A tryptophan sits in a helical stretch of the DUF2750 domain-containing protein, with an arginine beside it and aspartates a little further along. This stretch and a nearby loop form the site targeted here by a nanobody. All structures and binding effects described below are computed, and none has been measured.

Target sequence: MTQSNTPNVPNDPSERFNLFFKAAATDKKIWLLIDEHGSVMLNTEDEECVPVWPSEEHALMWATGEWEGFTAEPISLAKWKSRWTHGLEDDELSLVVFPDQEGEGIVLYPDEFEMELTKREAKVKK

Starting nanobody: QVQLQESGGGLVQAGGSLRLSCAASGTILSSLTNGWYRQAPGKEREFVATITKGGHTDYADSVKGRFTISRDNAKNTVYLQMNSLKPEDTAVYYCAVTESFVSWNFYWGQGTQVTVSS

Predicted starting complex, target first:
Amino acid sequence: MTQSNTPNVPNDPSERFNLFFKAAATDKKIWLLIDEHGSVMLNTEDEECVPVWPSEEHALMWATGEWEGFTAEPISLAKWKSRWTHGLEDDELSLVVFPDQEGEGIVLYPDEFEMELTKREAKVKK
Amino acid sequence: QVQLQESGGGLVQAGGSLRLSCAASGTILSSLTNGWYRQAPGKEREFVATITKGGHTDYADSVKGRFTISRDNAKNTVYLQMNSLKPEDTAVYYCAVTESFVSWNFYWGQGTQVTVSS
Repeated sequence: MTQSNTPNVPNDPSERFNLFFKAAATDKKIWLLIDEHGSVMLNTEDEECVPVWPSEEHALMWATGEWEGFTAEPISLAKWKSRWTHGLEDDELSLVVFPDQEGEGIVLYPDEFEMELTKREAKVKK
Repeated sequence: QVQLQESGGGLVQAGGSLRLSCAASGTILSSLTNGWYRQAPGKEREFVATITKGGHTDYADSVKGRFTISRDNAKNTVYLQMNSLKPEDTAVYYCAVTESFVSWNFYWGQGTQVTVSS
């Protein structure tokens, strides 16, 4: 039985998925890791993916080893819908939601990600 | 050898219009993310407008509704139509391209000065 060494990160990718979208919809932010050359990109199951995190803390906790020196960048939900969904679609990039330290997580196409985000936003507004 | 050449800048009265052009060589603009950025004296360079490979556009809030980015693939040229200009729009305007939306290794043009007088 293998346990994650990353504190406060659920082992179950479905649990990380739910925590991510709850946080993003509540805080109205999506967190990325960036440097002067752009966003972290991961290859998972033959897809190029941009990883996203629910908070600055979670993003920075992930930024170890070869990712040391990357910084956390928040993107508002409005900017995501107006620019990021389309930019990622046009570059044929996917998203990996709240990946573990091995880079594993649920992968969504940008339009699927936006649909889930909108759905979760509707739940929060009450 | 990517080269970007801006043109169309100049002096214009507030409320006026200008059309900036950026002609590219050594690359195909429709295979890249294209954008316009501007830098006023003493300020950081700031985003103005972007057009993706697929032709989707977005704008800074300060220019939304007044500026329009477009691309003519046959001429390998990207444009910025600037209407209802304000003195606050005074800046050097730069054309820029990058290989992907999430790559920020920009190739920059030389810039063209836009000056809006009251």

Numbering runs sequentially along each chain and follows no antibody scheme. The nanobody's CDR2 lies along the target helix, from Ser82 to Asp91. Its CDR3 reaches both target Trp84 and the loop around target His37. Each variant is made from, and compared with, the best design so far, called the parent. Substitutions are always in the nanobody.

## Variant 1: D58Y and S100D

This pair ranks far worse, with no reliable pose. In the parent, CDR2 Asp58 forms a salt bridge with target Arg83 and a hydrogen bond to Ser82. Tyrosine removes that charge, while CDR3 Asp100 puts an acid near target Asp91. Either could be responsible.

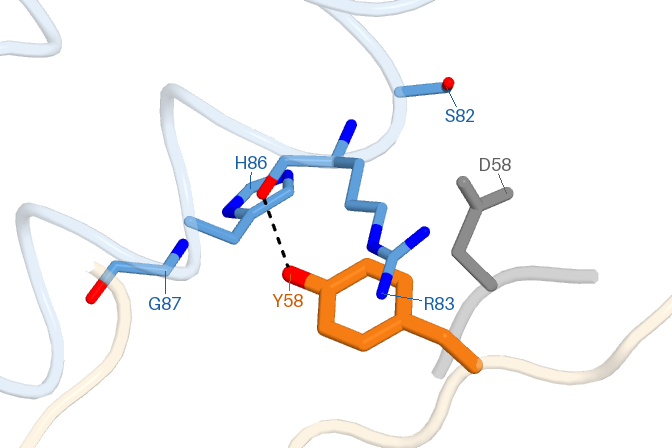
D58Y near target Ser82 and Arg83, with the old side chain gray, the new one orange and target residues blue. Each close-up shows one of several predicted models, with close polar atoms joined by dashes; a bond that most other predictions lack is treated as absent in the text.

## Variant 2: G54K, S103D and W104L

Together, these substitutions are expected to enhance affinity. CDR2 Lys54 rests against target Asp90, replacing glycine's backbone hydrogen bond, and may suit the acidic surroundings. In CDR3, Asp103 only grazes target His37. Leu104 gives up tryptophan's contact with target Ile34 but keeps the packing on His37 and Gly38 and the backbone bond to His37. The credit cannot be divided, and all three enter the parent.

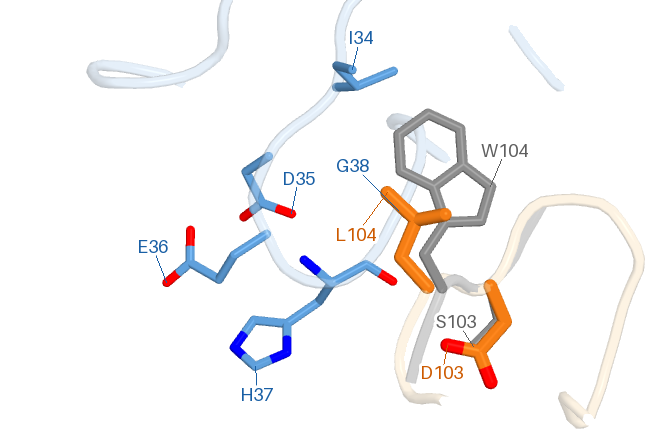
W104L and S103D beside target Ile34, His37 and Gly38.

## Variant 3: T57S, F101V and L104P

The variant ranks far worse, and its placement is uncertain. CDR2 Thr57 has no consistent target contact, but CDR3 Phe101 covers target Arg83, Trp84, Gly87 and Leu88, a patch valine may be too short to fill. Proline lacks a backbone NH and could disturb the pairing with target His37.

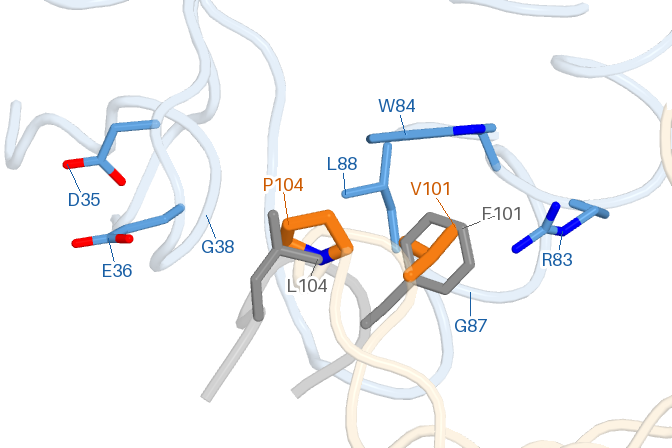
F101V and L104P with target Arg83, Trp84 and Gly38.

## Variant 4: T50Y and L104G

Predicted affinity falls sharply, and no dependable pose emerges. CDR2 Thr50 just brushes target Arg83, so tyrosine might crowd it. Glycine removes the side chain lying against target His37 and Gly38 and may loosen CDR3.

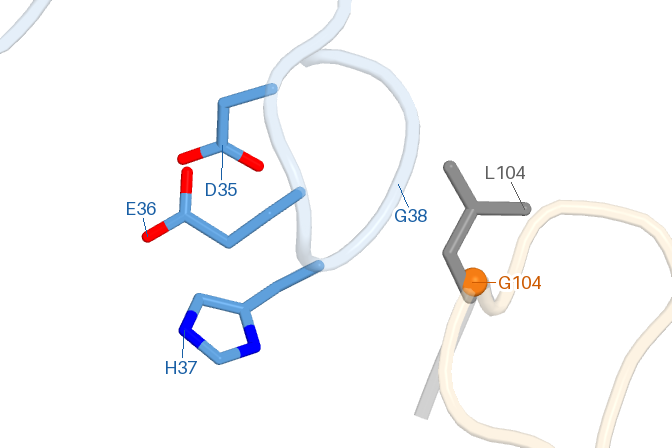
L104G at the target loop from Asp35 to Gly38.

## Variant 5: H56K

H56K alone ranks far worse, leaving the binding arrangement unresolved. CDR2 His56 packs against target His86 and hydrogen-bonds to Asp90. Although lysine complements an acid in charge, its flexible chain apparently cannot stand in for the compact ring.

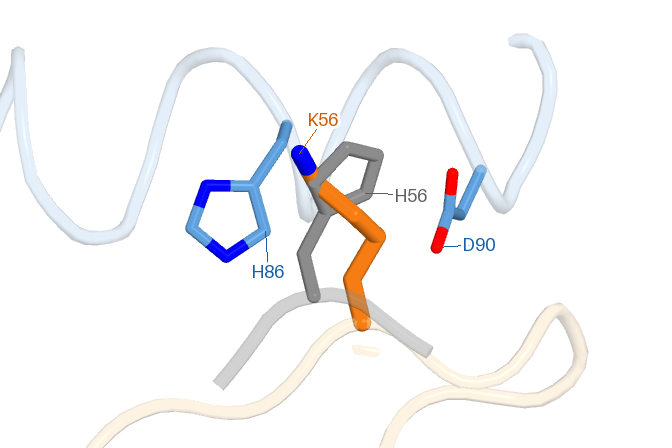
H56K beside target His86 and Asp90.

## Variant 6: S100Y

S100Y is expected to reduce affinity. Where serine only skims target Asp91, tyrosine packs against Met41, Asp91 and Leu93 and hydrogen-bonds to Glu48. However, nanobody Asp58 loses its bond to target Ser82. Accommodating the ring may shift the interface, so added contacts need not help.

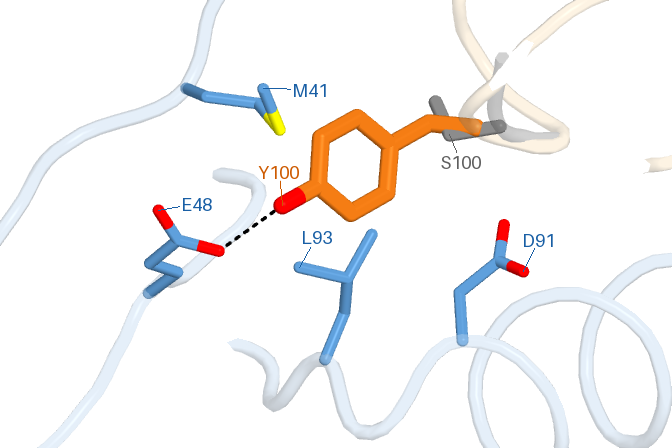
S100Y among target Met41, Glu48, Asp91 and Leu93.

## Variant 7: H56N

With asparagine at position 56, the design ranks worse. The hydrogen bond to target Asp90 survives, but packing on His86 disappears, and nanobody Asp58 loses contact with target Ser82. Taken with H56K, this suggests that the histidine ring itself is useful.

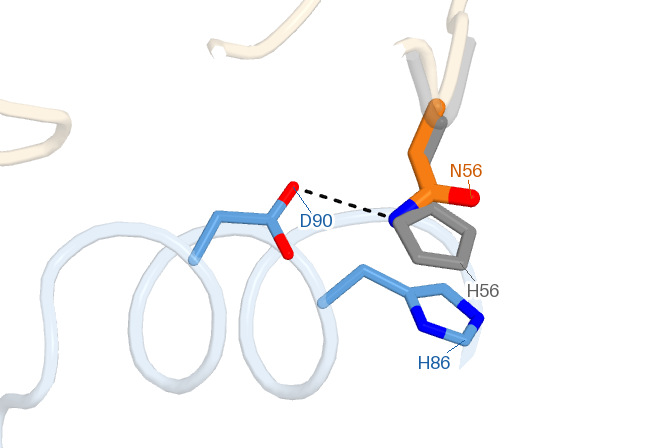
H56N beside target His86 and Asp90.

## Variant 8: L104T

L104T is expected to reduce affinity greatly. Threonine keeps the backbone pairing with target His37 and adds hydrogen bonds to the backbone of Glu36 and Gly38, but no longer packs on His37. Leucine's nonpolar contact seems worth more than these bonds, which must compete with water.

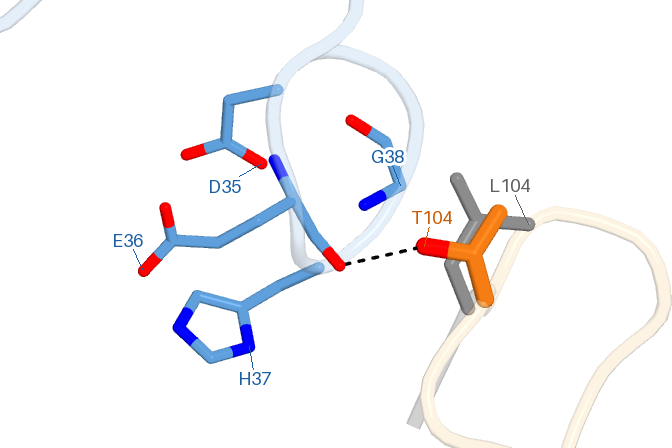
L104T against target Glu36, His37 and Gly38.

## Variant 9: H56S, F101K and L104T

This combination ranks far worse and finds no convincing pose. Serine removes the ring facing target His86, lysine brings positive charge near target Arg83, and Thr104 has already fared badly alone. Their separate costs here are unknown.

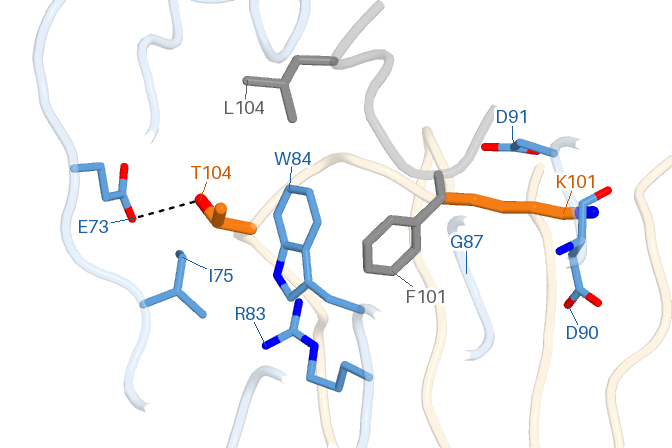
F101K and L104T, with target residues including Arg83, Trp84 and Asp91.

## Variant 10: T52V and F101Y

The pair ranks worse. CDR2 Val52 still touches target Asp90 but lacks threonine's hydroxyl to bond with it. Tyr101 keeps most of phenylalanine's contacts while losing target Leu88, and neighboring Val102 leaves target Met41. New backbone bonds from Lys53 and Lys54 to target Asp90 apparently do not compensate.

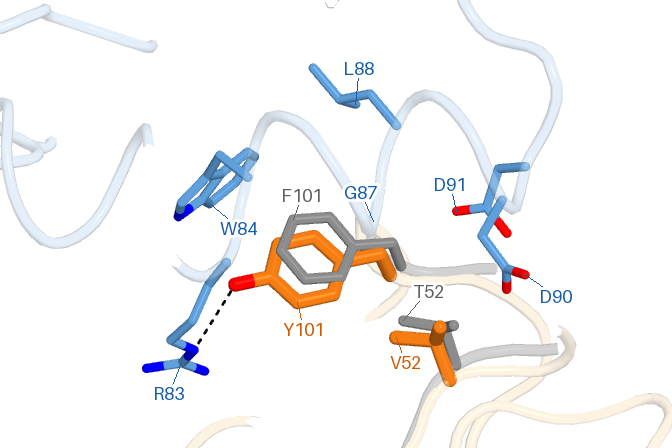
F101Y and T52V near target Trp84, Leu88 and Asp90.

## Variant 11: D103E

Lengthening this acid is expected to reduce affinity. Aspartate and glutamate both make only glancing contact with the target loop at His37, and the contacts do not explain the difference.

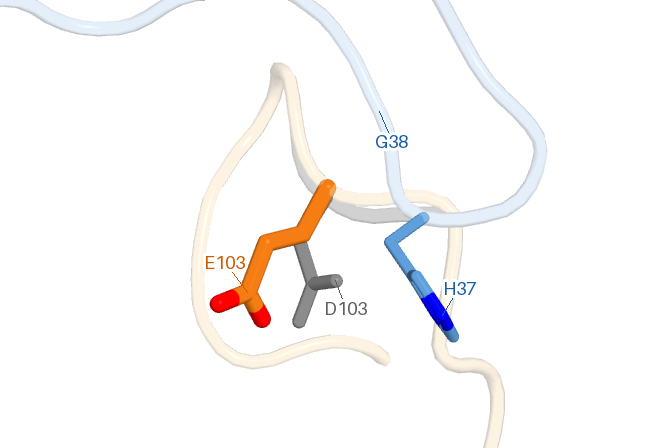
D103E near target His37 and Gly38.

## Variant 12: F101Q

F101Q ranks better and becomes the parent. Glutamine keeps the packing on target Trp84 and Gly87 and the backbone bond to Asp91, while giving up Arg83 and Leu88. Nanobody Ser100 now rests on target Asp91 and Val102 on Ser39, although contacts with Ser82 and Met41 are lost. A slimmer side chain may let CDR3 settle differently; an aromatic ring appears unnecessary.

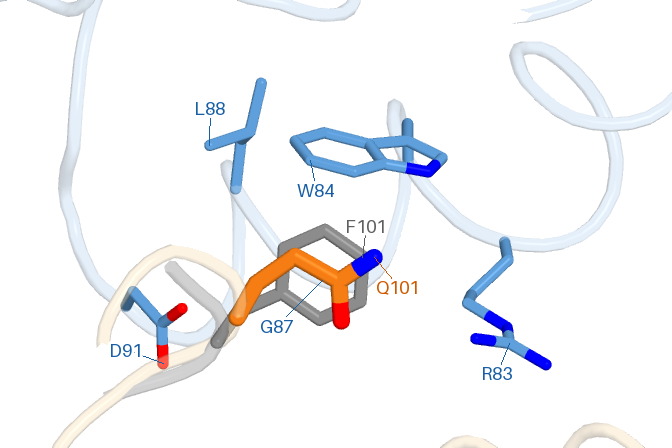
F101Q against target Trp84, Gly87 and Asp91.

## Variant 13: K53R

Despite conserving charge, K53R ranks far worse. Both residues form a salt bridge from CDR2 to target Asp91, so the contacts leave this large drop unexplained.

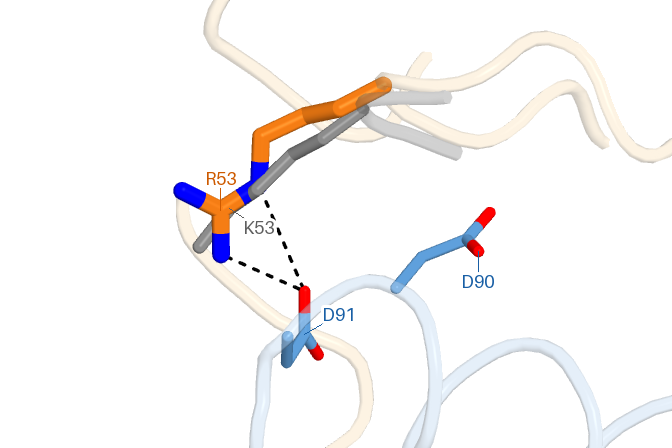
K53R beside target Asp90 and Asp91.

## Variant 14: K54G, Q101F and N105D

A large loss of affinity is predicted. Gly54 regains its backbone bond to target Asp90 and Phe101 its contact with Arg83, while Ser100 comes away from target Asp91. CDR3 Asp105 bonds and packs with target His37 as asparagine does, but adds charge near an acidic loop. Undoing Gln101 probably contributes, though no substitution is isolated here.

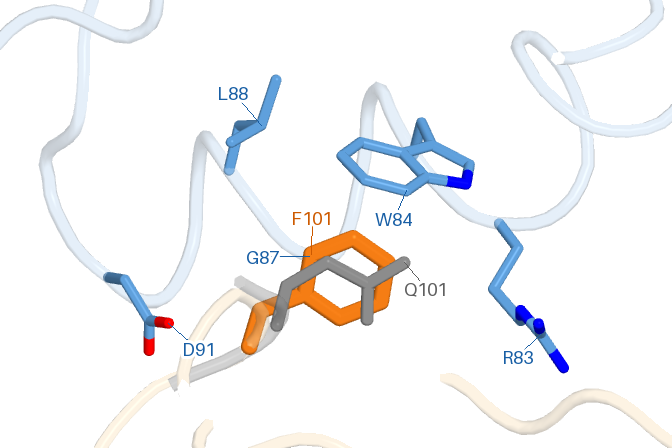
Q101F against target Arg83, Trp84 and Gly87.

## Variant 15: T52L and Q101I

These substitutions are expected to enhance affinity, and both are carried forward. Leu52 trades threonine's contacts with target Asp90 for packing on His86. Ile101 spans target Arg83, Trp84, Gly87 and Leu88 and retains the backbone bond to Asp91. Nanobody Asp58 recovers its bond to target Ser82, Thr50 meets Arg83, and Lys54 bonds to Asp90 through the backbone, though Val102 leaves Val50. The pair plausibly improves the nonpolar fit along the helix.

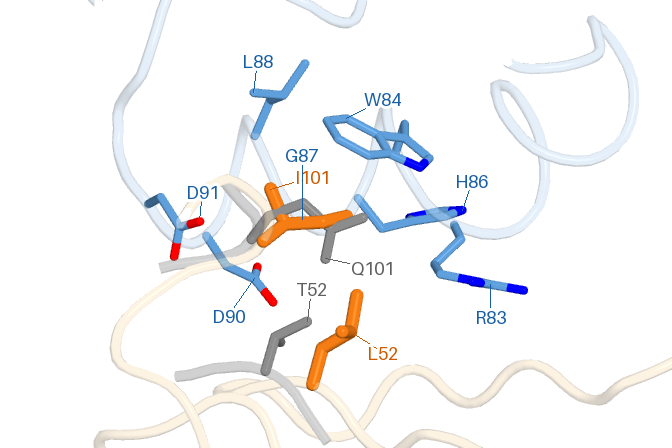
Q101I and T52L along target Arg83, Trp84, His86 and Leu88.

## Variant 16: D58S and I101D

The result ranks far worse, without a trustworthy pose. Serine cannot maintain the salt bridge to target Arg83. Asp101 places a charge against the target's Trp84 and Leu88 and close to Asp91, which is probably costly too.

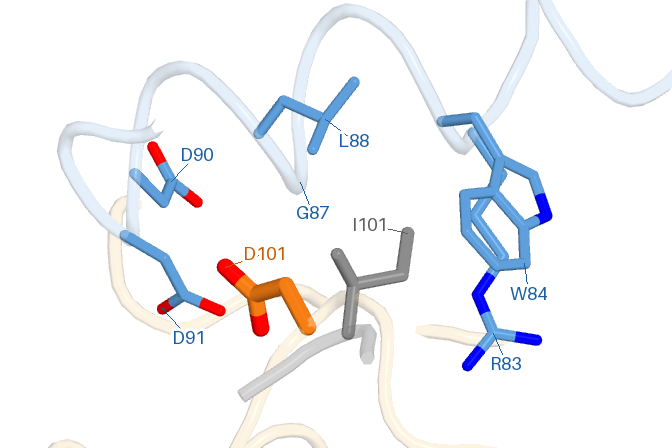
I101D near target Trp84, Leu88 and Asp91.

## Variant 17: K53R, L104Y and N105Y

Affinity is expected to drop steeply, and the pose is uncertain. Arg53 has already ranked far worse alone. The tyrosines replace residues fitted against target His37 and might crowd it, but size alone is a weak explanation, since the starting design accommodates Trp104.

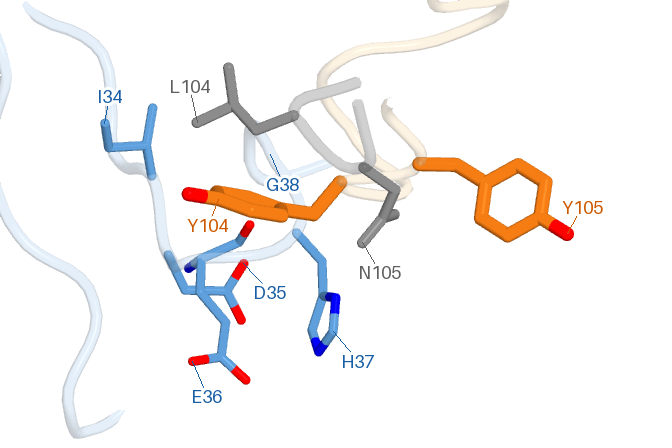
L104Y and N105Y overlaid on the parent's pose, near target His37 and Gly38.

## Variant 18: I101Y and N105L

This variant ranks far worse. Tyr101 again fails to contact target Leu88. Leu105 touches target His37 but cannot make asparagine's hydrogen bond, and Leu104 loses its packing on the same histidine. Either side of the CDR3 interface may account for the decline.

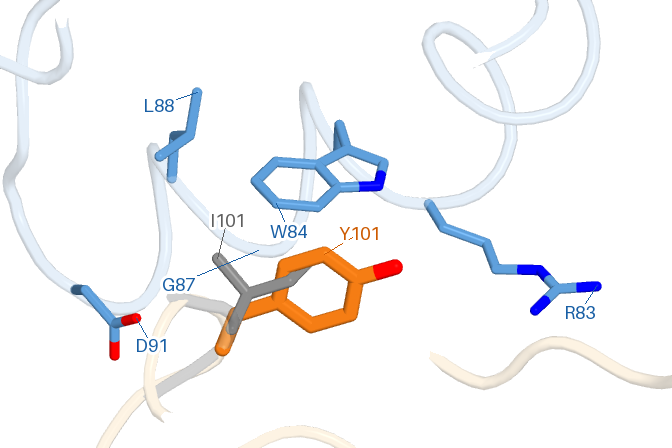
I101Y near target Arg83, Trp84 and Leu88.

## The resulting design

Variant 15 is the best overall, carrying T52L, G54K, F101I, S103D and W104L. It ranks far better than the starting nanobody, and its interface is predicted with confidence.

Final nanobody: QVQLQESGGGLVQAGGSLRLSCAASGTILSSLTNGWYRQAPGKEREFVATILKKGHTDYADSVKGRFTISRDNAKNTVYLQMNSLKPEDTAVYYCAVTESIVDLNFYWGQGTQVTVSS

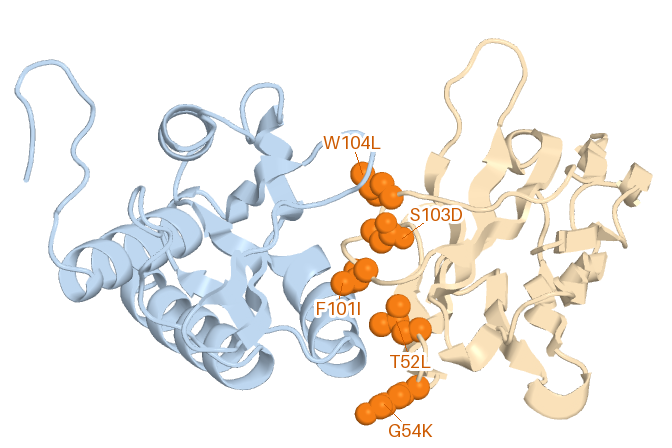
The final complex, with the target pale blue, the nanobody pale orange and side chains that differ from the start as orange spheres.

## What this target wants

Along the target helix, the predictions favor nanobody Asp58 pairing with Arg83, the His56 ring against His86, and lysine specifically at position 53 opposite Asp91. Leu52 and Lys54 also suit this face, though each arrives with other substitutions.

Over target Trp84, they favor an uncharged, medium-sized residue at position 101: glutamine, or isoleucine together with Leu52. Nanobody Val102, never varied, packs on target Trp84 and Leu93 and pairs with the Ser39 backbone. At target His37, the favored arrangement combines Leu104's packing and backbone bond with Asn105's hydrogen bond.

The predictions argue against tyrosine at 100, glutamate at 103, threonine at 104, arginine at 53, and lysine or asparagine at 56. Charge or tyrosine at 101 and removal of the acid at 58 also look unfavorable, although that evidence comes only from combined substitutions.